Target, 5-hydroxyisourate hydrolase from Actinomycetes: MPHLTTHVLDAGSGRPAAGVGVTLRTAAGEVLATGETDADGRTGLGPDVLPRGDLELRFDTGAYHRASGTPTFHPYVVVAFSVTGTGHLHVPLLLSPFAYSTYRGS

Starting nanobody: QVKLEESGGGSVQTGGSLRLTCAASGRTSSILFYGWFRQAPGKEREFVSGIYVANGVTGYADSVKGRFTISRDNAKNTVDLQMNSLKPEDTAIYYCAAVIPELRGGNDDLKMYWGQGTQVTVSS

The predicted pose of the binder on its target:
Amino acid sequence: MPHLTTHVLDAGSGRPAAGVGVTLRTAAGEVLATGETDADGRTGLGPDVLPRGDLELRFDTGAYHRASGTPTFHPYVVVAFSVTGTGHLHVPLLLSPFAYSTYRGS
Amino acid sequence: QVKLEESGGGSVQTGGSLRLTCAASGRTSSILFYGWFRQAPGKEREFVSGIYVANGVTGYADSVKGRFTISRDNAKNTVDLQMNSLKPEDTAIYYCAAVIPELRGGNDDLKMYWGQGTQVTVSS
């Protein structure tokens, strides 16, 4: 089971954002995993146990919008978060061409 | 669950104005985003305007910028779309949408809820 999961909803289209490239990195820049959101806008990635410390989840949202011809202010999105334990983490992204939001999922 | 009910649609001449209202009920405190979309005959549904609840940031499709204004009344759980300088090209069914986090398969996924739609017709 993937230790880190995400869900991307495209608020501008009203649909899950499929085909969004996602990269998990340490704060020092080490790539821990890569993935791509599926038809439901979901992916899971990373090792069974995440290293403790600050990590970054990069969403290739500019490429996603370019594929549909949608201009966007956001060339990509990076969500930083802290790993303090060993439990599952869910990091969802509500995406639009003009803003985004994220929250700690359960 | 969230339920959305649109009102304010109707017929108007070119250059006229209409105000659409979307009333939300249910888990309204969990709503992160409201949007207005429209679908003209023979076309796909397209984004018109949206507002992020937490900070009030708004966005508009290029075709409506300067003519339409989205606003929210937190106390009434309503979101309005003021449509000015209407053109025949604005003729469509207008849908309200809202996004909330909702538990699915053990995760708080984002879910979009839709209203039933309200018809706007702009005659020349």
């Amino acid at each position: 089971m993937p230790h880190l999961t995400t869900h991307v909803l495209d608020a501008g289209s009203g649909r899950p954002a499929a085909g969004v490239g996602v990269t998990l990195r340490t704060a020092a820049g080490e790539v821990l995993a890569t993935g791509e959101t599926d038809a439901d806008g979901r992916t899971g990635l990373g090792p069974d146990v995440l290293p403790r410390g600050d990590l970054e989840l990069r969403f290739d949202t500019g490429a996603y919008h370019r594929a549909s011809g949608t201009p966007t202010f956001h060339p990509y999105v990076v969500v930083a978060f802290s790993v303090t334990g060993t439990g599952h983490l869910h990091v969802p992204l509500l995406l639009s061409p003009f803003a985004y939001s994220t929250y700690r999922g359960s | 669950q969230v339920k959305l009910e649109e009102s304010g649609g109707g017929s108007v001449q070119t250059g006229g104005s209409l105000r659409l209202t979307c009333a939300a009920s249910g888990r309204t405190s969990s709503i992160l985003f409201y949007g207005w979309f429209r679908q003209a005959p023979g076309k796909e549904r397209e984004f018109v305007s949206g507002i992020y609840v937490a900070n009030g940031v708004t966005g508009y499709a290029d075709s409506v910028k300067g003519r339409f204004t989205i606003s929210r009344d937190n106390a009434k759980n309503t979101v309005d779309l003021q449509m000015n300088s209407l053109k025949p090209e604005d003729t469509a069914i207008y849908y309200c949408a809202a996004v909330i986090p909702e538990l699915r398969g053990g995760n708080d996924d984002l879910k979009m809820y839709w209203g039933q739609g309200t018809q706007v017709t702009v005659s020349s």

The site spans target strands carrying H7, L9, R42, H90, P92 to L94 and A99 to S101, and loops carrying A11 to S13, F98 and Y103. The binder lays F33 and Y52 against target L94, and framework F37 and F47 against target G12. Its CDR3 sets L110 among hydrophobic residues and D109 beside target R42. Numbering is sequential along each chain, not by an antibody scheme.

All structures and binding changes here are computed predictions, not observations. Each variant is built on the best design so far, the incumbent, and compared with it.

F33->I + R104->Y + D108->T is predicted to reduce affinity. In CDR1, I33 keeps target L94 but loses A11. In CDR3, Y104 still lies against target R42, now without the like charge, while T108 gives up hydrogen bonds to target H90 and S106 and gains one to G105. Any benefit from the charge relief seems outweighed, but the mutations cannot be judged separately.

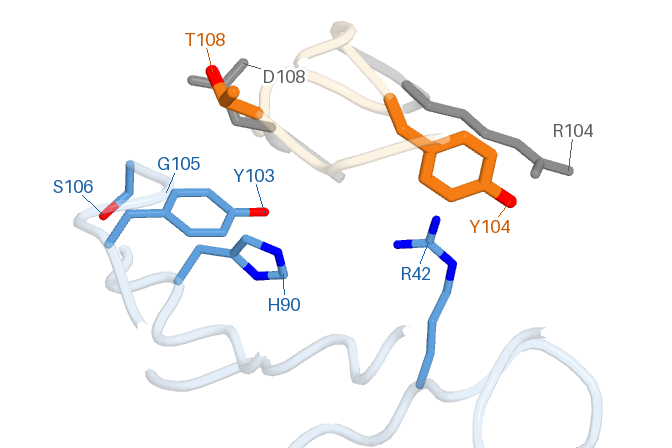
D108->T and R104->Y near target R42, H90, Y103, G105 and S106, with old side chains gray, new ones orange and target residues blue. Here and below, any dashes link polar atoms that lie close in one sampled model; the description keeps to bonds found in a majority of the models.

Benchmarked against the incumbent, N107->A comes out about equal in predicted binding. This CDR3 asparagine hydrogen bonds to target H88 and rests on H90; alanine does neither and only grazes R42. Binder D108 picks up packing on target H90, which may compensate. The amide appears dispensable.

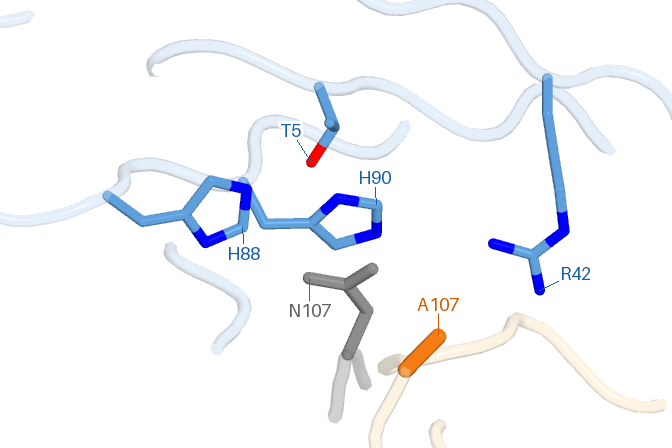
N107->A with target T5, R42, H88 and H90.

On this prediction, F33->A + T58->V would make binding much weaker. The model cannot place the variant reliably. Binder F33 covers target A11 and L94, whereas T58 in CDR2 scarcely reaches F98, so removing the ring is the likelier cause, though it is not tested alone.

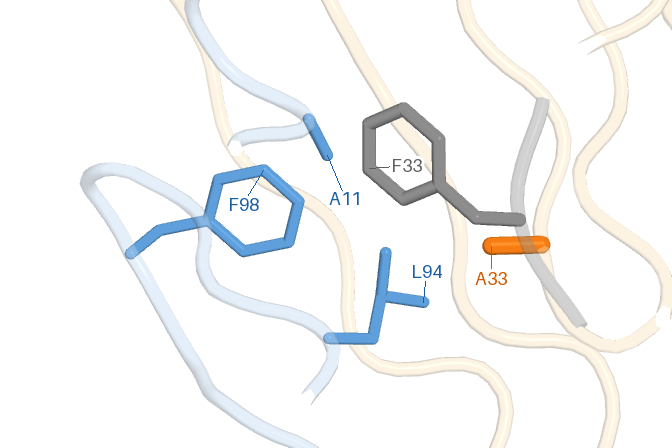
F33->A with target A11, L94 and F98.

For P101->F, the model expects binding to fall. The CDR3 proline lies on target Y103, and phenylalanine keeps that contact and adds G105. However, binder D108 loses hydrogen bonds to target Y103 and S106, and the backbone of binder L110 lets go of target H7. Proline may be holding the loop in a useful shape.

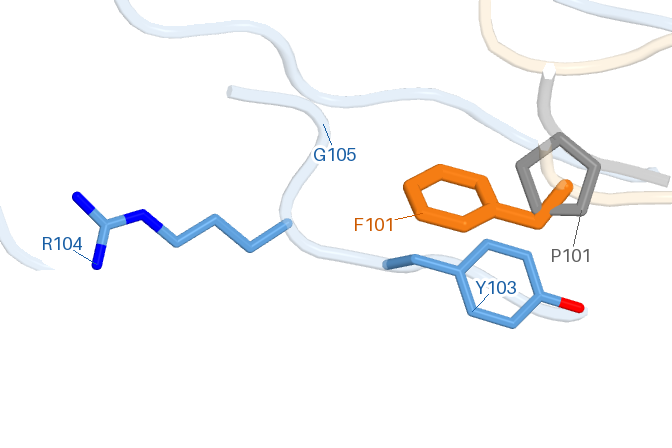
P101->F with target Y103, R104 and G105.

The complex bearing G50->R is likely far looser than the incumbent's, and no dependable pose emerges. This CDR2 glycine has only marginal contact with target F98. A long, charged side chain may crowd the interface or the binder's own neighbouring residues.

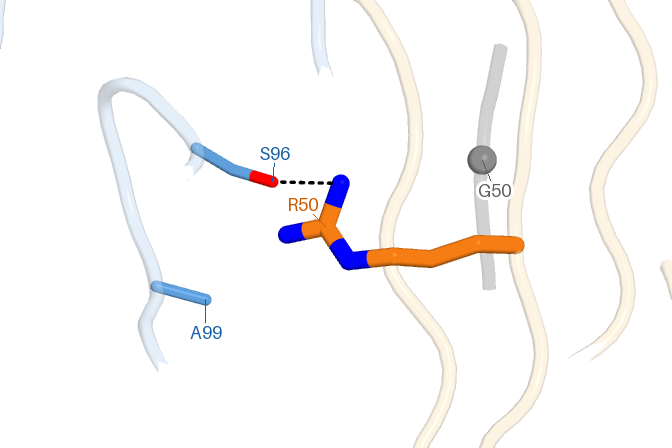
G50->R with target S96 and A99.

Y52->W + L110->G is predicted to reduce affinity sharply, leaving the pose uncertain. In the incumbent, Y52 of CDR2 spreads across target L94 and F98 to S101, hydrogen bonding to S96 and the A99 backbone. Binder L110 sits among target L9, P92, L93, L94 and Y103. A larger ring may not fit the first place, and glycine would leave the second empty; either could be responsible.

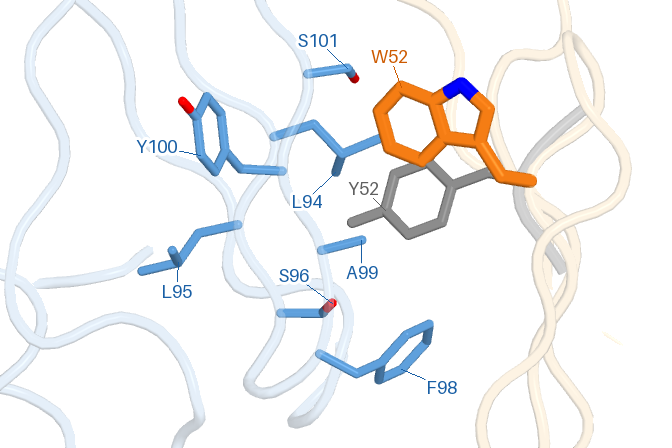
Y52->W, laid onto the earlier design's pose, with target L94, S96 and F98 to S101.

Against the incumbent, G50->V ranks far lower for predicted binding, again without a trustworthy pose. Valine is compact and uncharged, so charge alone cannot explain the sensitivity here. Glycine's faint contact with target F98 explains little; the position may lack room for these side chains.

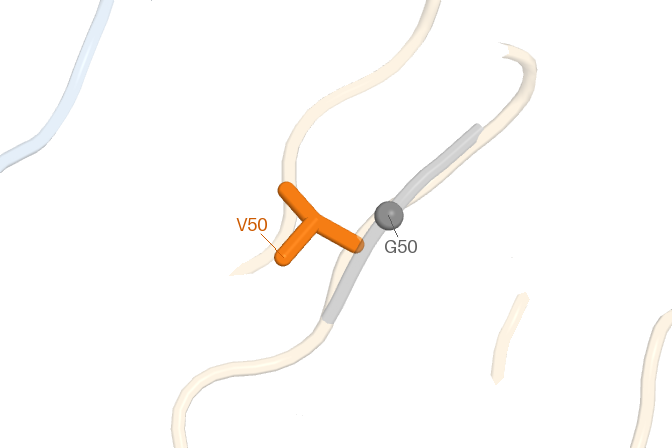
G50->V, with no target residue close enough to be drawn.

On this prediction, D109->I + M112->N would leave binding about the same. Binder I109 stays against target H7 but gives up the salt bridge to R42 and the hydrogen bond to H90. Further along CDR3, N112 touches target G14 as methionine does. Binder R104 is no longer close to target R42, and easing that repulsion may offset the lost salt bridge.

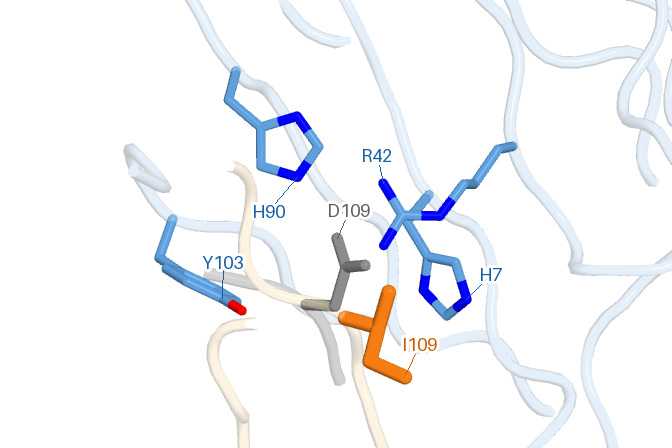
D109->I with target H7, R42, H90 and Y103.

For G50->E + G59->P + D108->G, the model expects binding to fall, and it finds no convincing pose. Both CDR2 glycines sit at the fringe of target F98, while binder D108 hydrogen bonds to target H90, Y103 and S106. The result agrees with the other substitutions at 50, but a proline in CDR2 or a more flexible CDR3 could also contribute.

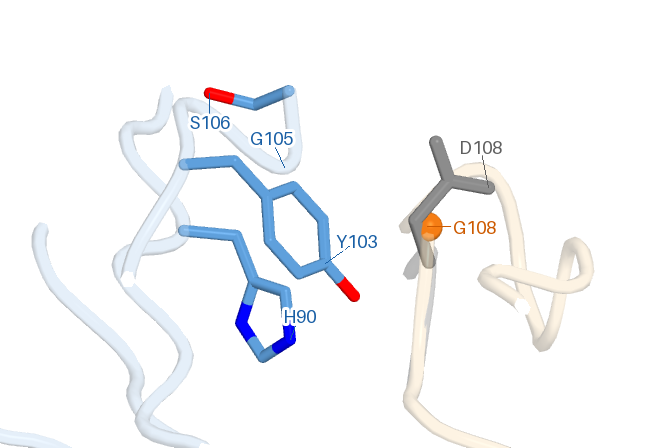
D108->G with target H90, Y103, G105 and S106.

The complex with F33->Y + L110->F is likely looser than the incumbent's. Binder Y33 still meets target A11 and L94, and F110 retains leucine's hydrophobic partners and its backbone hydrogen bond to target H7. Only the contact between binder L32 and target Y103 disappears. The contacts say little about the decline, though the added bulk may fit less comfortably.

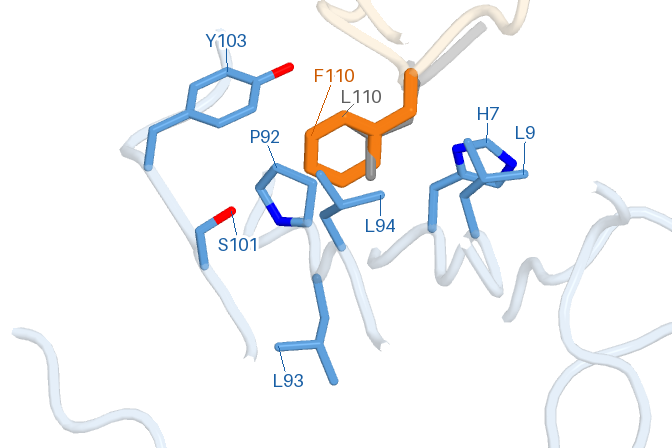
L110->F with target H7, L9, P92 to L94, S101 and Y103.

L32->V is predicted to reduce affinity. The CDR1 leucine reaches target Y103, while the shorter valine merely brushes L94. Binder L110 also loses touch with target L93. Side-chain length seems to matter here, as hydrophobic character alone does not preserve the packing.

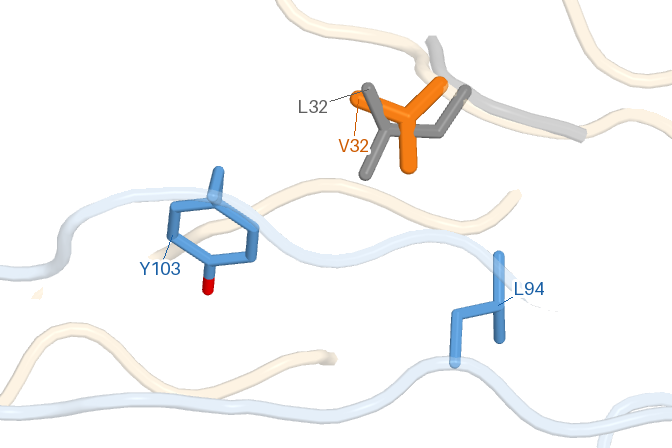
L32->V with target L94 and Y103.

Benchmarked against the incumbent, L110->Y ranks far lower for predicted binding and cannot be positioned with confidence. Leucine's place among target L9, P92, L93, L94 and Y103 is largely nonpolar. Tyrosine probably brings too much bulk, along with a hydroxyl that is costly to bury.

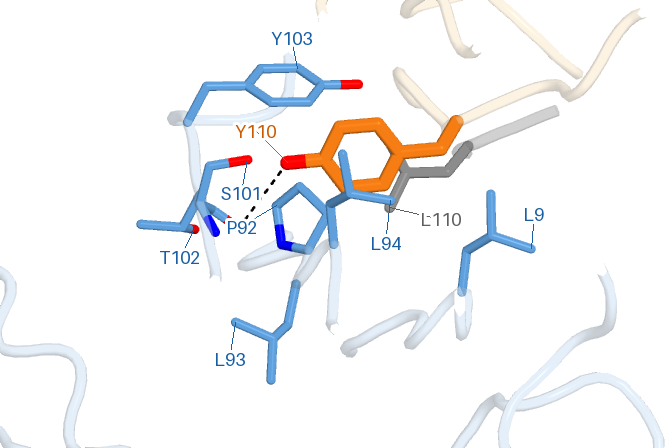
L110->Y with target L9, P92 to L94, S101 and Y103.

On this prediction, N107->E + L110->P would make binding much stronger. Binder E107 keeps the contacts with target H88 and H90, and adds a hydrogen bond to T5 and a salt bridge to R42. Binder P110 lies on target H7 and L9, giving up leucine's backbone hydrogen bond and its reach to P92, L93, L94 and Y103. Nearby, binder D108 pairs its backbone with target G105. Glutamate plausibly anchors the loop while proline stiffens it, but their shares are unresolved. The variant becomes the incumbent.

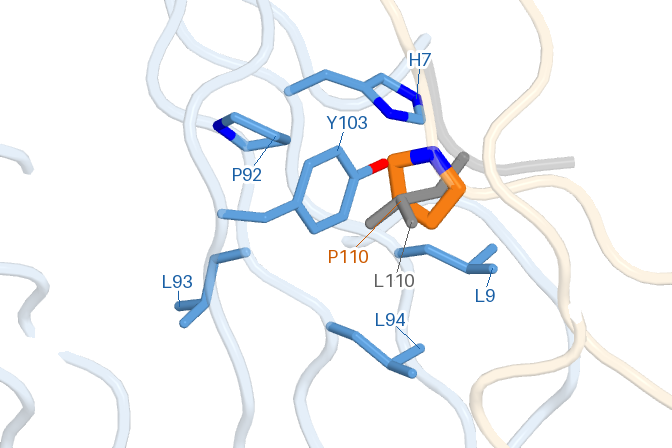
L110->P with target H7, L9, P92 to L94 and Y103.

For D108->K, the model expects binding to rise. Lysine makes the same backbone hydrogen bonds to target Y103 and G105 and the same packing on G105, so the contacts do not explain the gain. One possibility is better charge balance in CDR3, where binder E107 and D109 flank this position. K108 is carried forward.

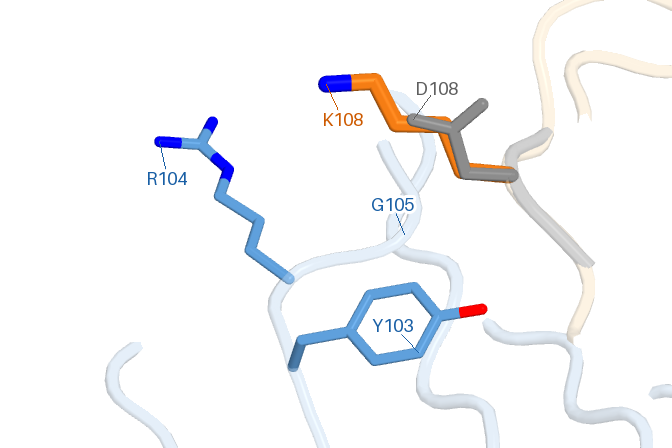
D108->K with target Y103, R104 and G105.

The complex bearing Y52->G + K111->L + M112->S is likely far looser than the incumbent's, and its pose is unresolved. Glycine removes the ring spanning target L94, S96 and F98 to S101. Binder K111 hardly meets target L9, and M112 rests on target A11 and G14. The missing ring is the main suspect, although the CDR3 mutations may add to the loss.

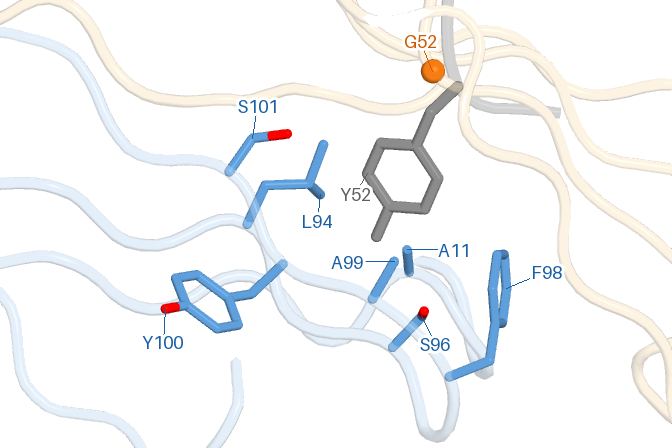
Y52->G with target A11, L94, S96 and F98 to S101.

Y52->F + G106->H + D109->S is predicted to enhance affinity. Binder F52 keeps all of tyrosine's packing without its hydrogen bonds, suggesting that the ring matters more than the hydroxyl. In CDR3, H106 is as peripheral to target G105 and S106 as glycine is. Binder S109 trades the salt bridge to target R42 for a hydrogen bond to H7 and keeps the one to H90, while E107 remains paired with R42. No single mutation can be credited, and all three enter the incumbent.

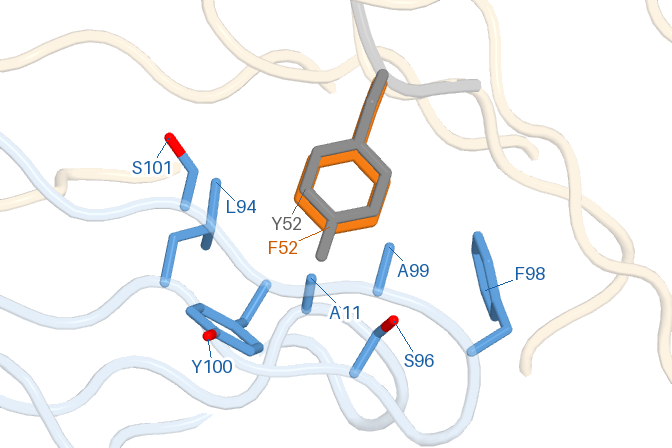
Y52->F with target A11, L94, S96 and F98 to S101.

Against that incumbent, F33->L + S109->D ranks lower for predicted binding. Binder L33 holds target L94 but loses A11, as isoleucine does. D109 regains the salt bridge to target R42 but drops the hydrogen bond to H7, and framework F37 and F47 lose contacts along target G12 to G14. Restoring the salt bridge is evidently not enough to make up for the other changes.

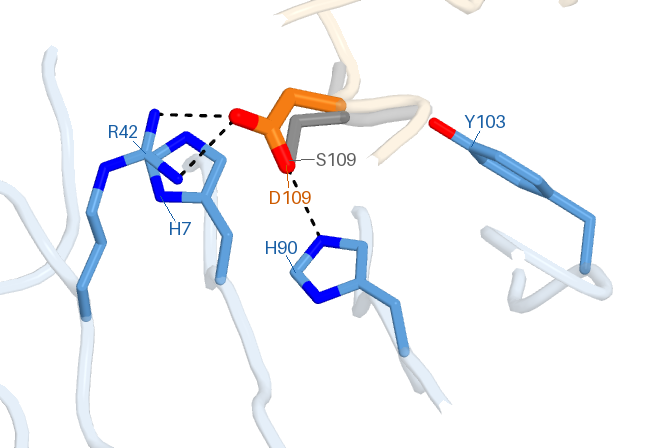
S109->D with target H7, R42, H90 and Y103.

On this prediction, F52->M would make binding weaker. Methionine retains target F98 and A99 but loses L94, S96, Y100 and S101, and binder F37 slips from target S13 and G14. A flexible chain seems unable to cover this surface as a flat ring does.

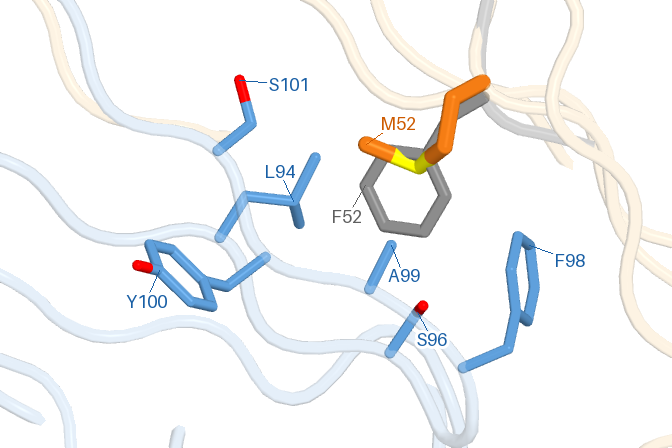
F52->M with target L94, S96 and F98 to S101.

The best design overall carries Y52->F + G106->H + N107->E + D108->K + D109->S + L110->P. Its predicted binding is far stronger than the start's, and its modelled interface is confident.

Final nanobody: QVKLEESGGGSVQTGGSLRLTCAASGRTSSILFYGWFRQAPGKEREFVSGIFVANGVTGYADSVKGRFTISRDNAKNTVDLQMNSLKPEDTAIYYCAAVIPELRGHEKSPKMYWGQGTQVTVSS

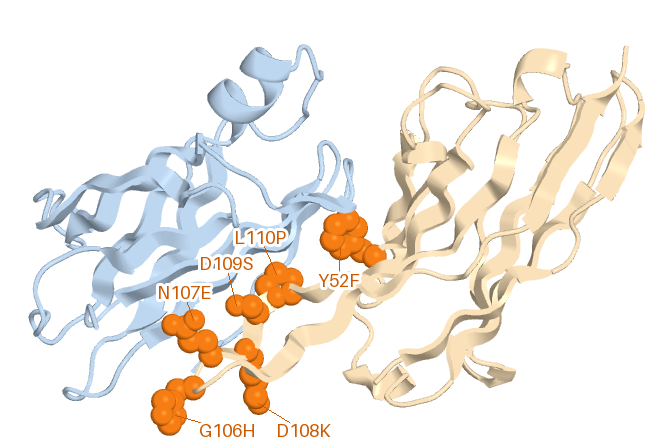
The whole final complex, target pale blue and binder pale orange, with side chains that differ from the start as orange spheres.

The predictions favor a binder that covers the target's hydrophobic surface with well-sized side chains. Position 52 suits a six-membered aromatic ring across target L94 to S101, with no need for a hydroxyl. Position 32 favors leucine over valine for reaching target Y103. Phenylalanine at 33 covers target A11 and L94, and every replacement fares worse, though always alongside other mutations. Framework F37 and F47 remain against the target loop around G12.

In CDR3, the predictions favor proline at 101, and glutamate at 107 facing target T5, R42 and H88 together with proline at 110 on target H7 and L9. Lysine is preferred to aspartate at 108, where the backbone makes the hydrogen bonds. A small polar residue at 109 fits between target H7 and H90, and a salt bridge from there appears optional. The changes to avoid are replacing G50, shortening L32, removing the rings at 33 or 52, and putting aromatic bulk at 101 or 110.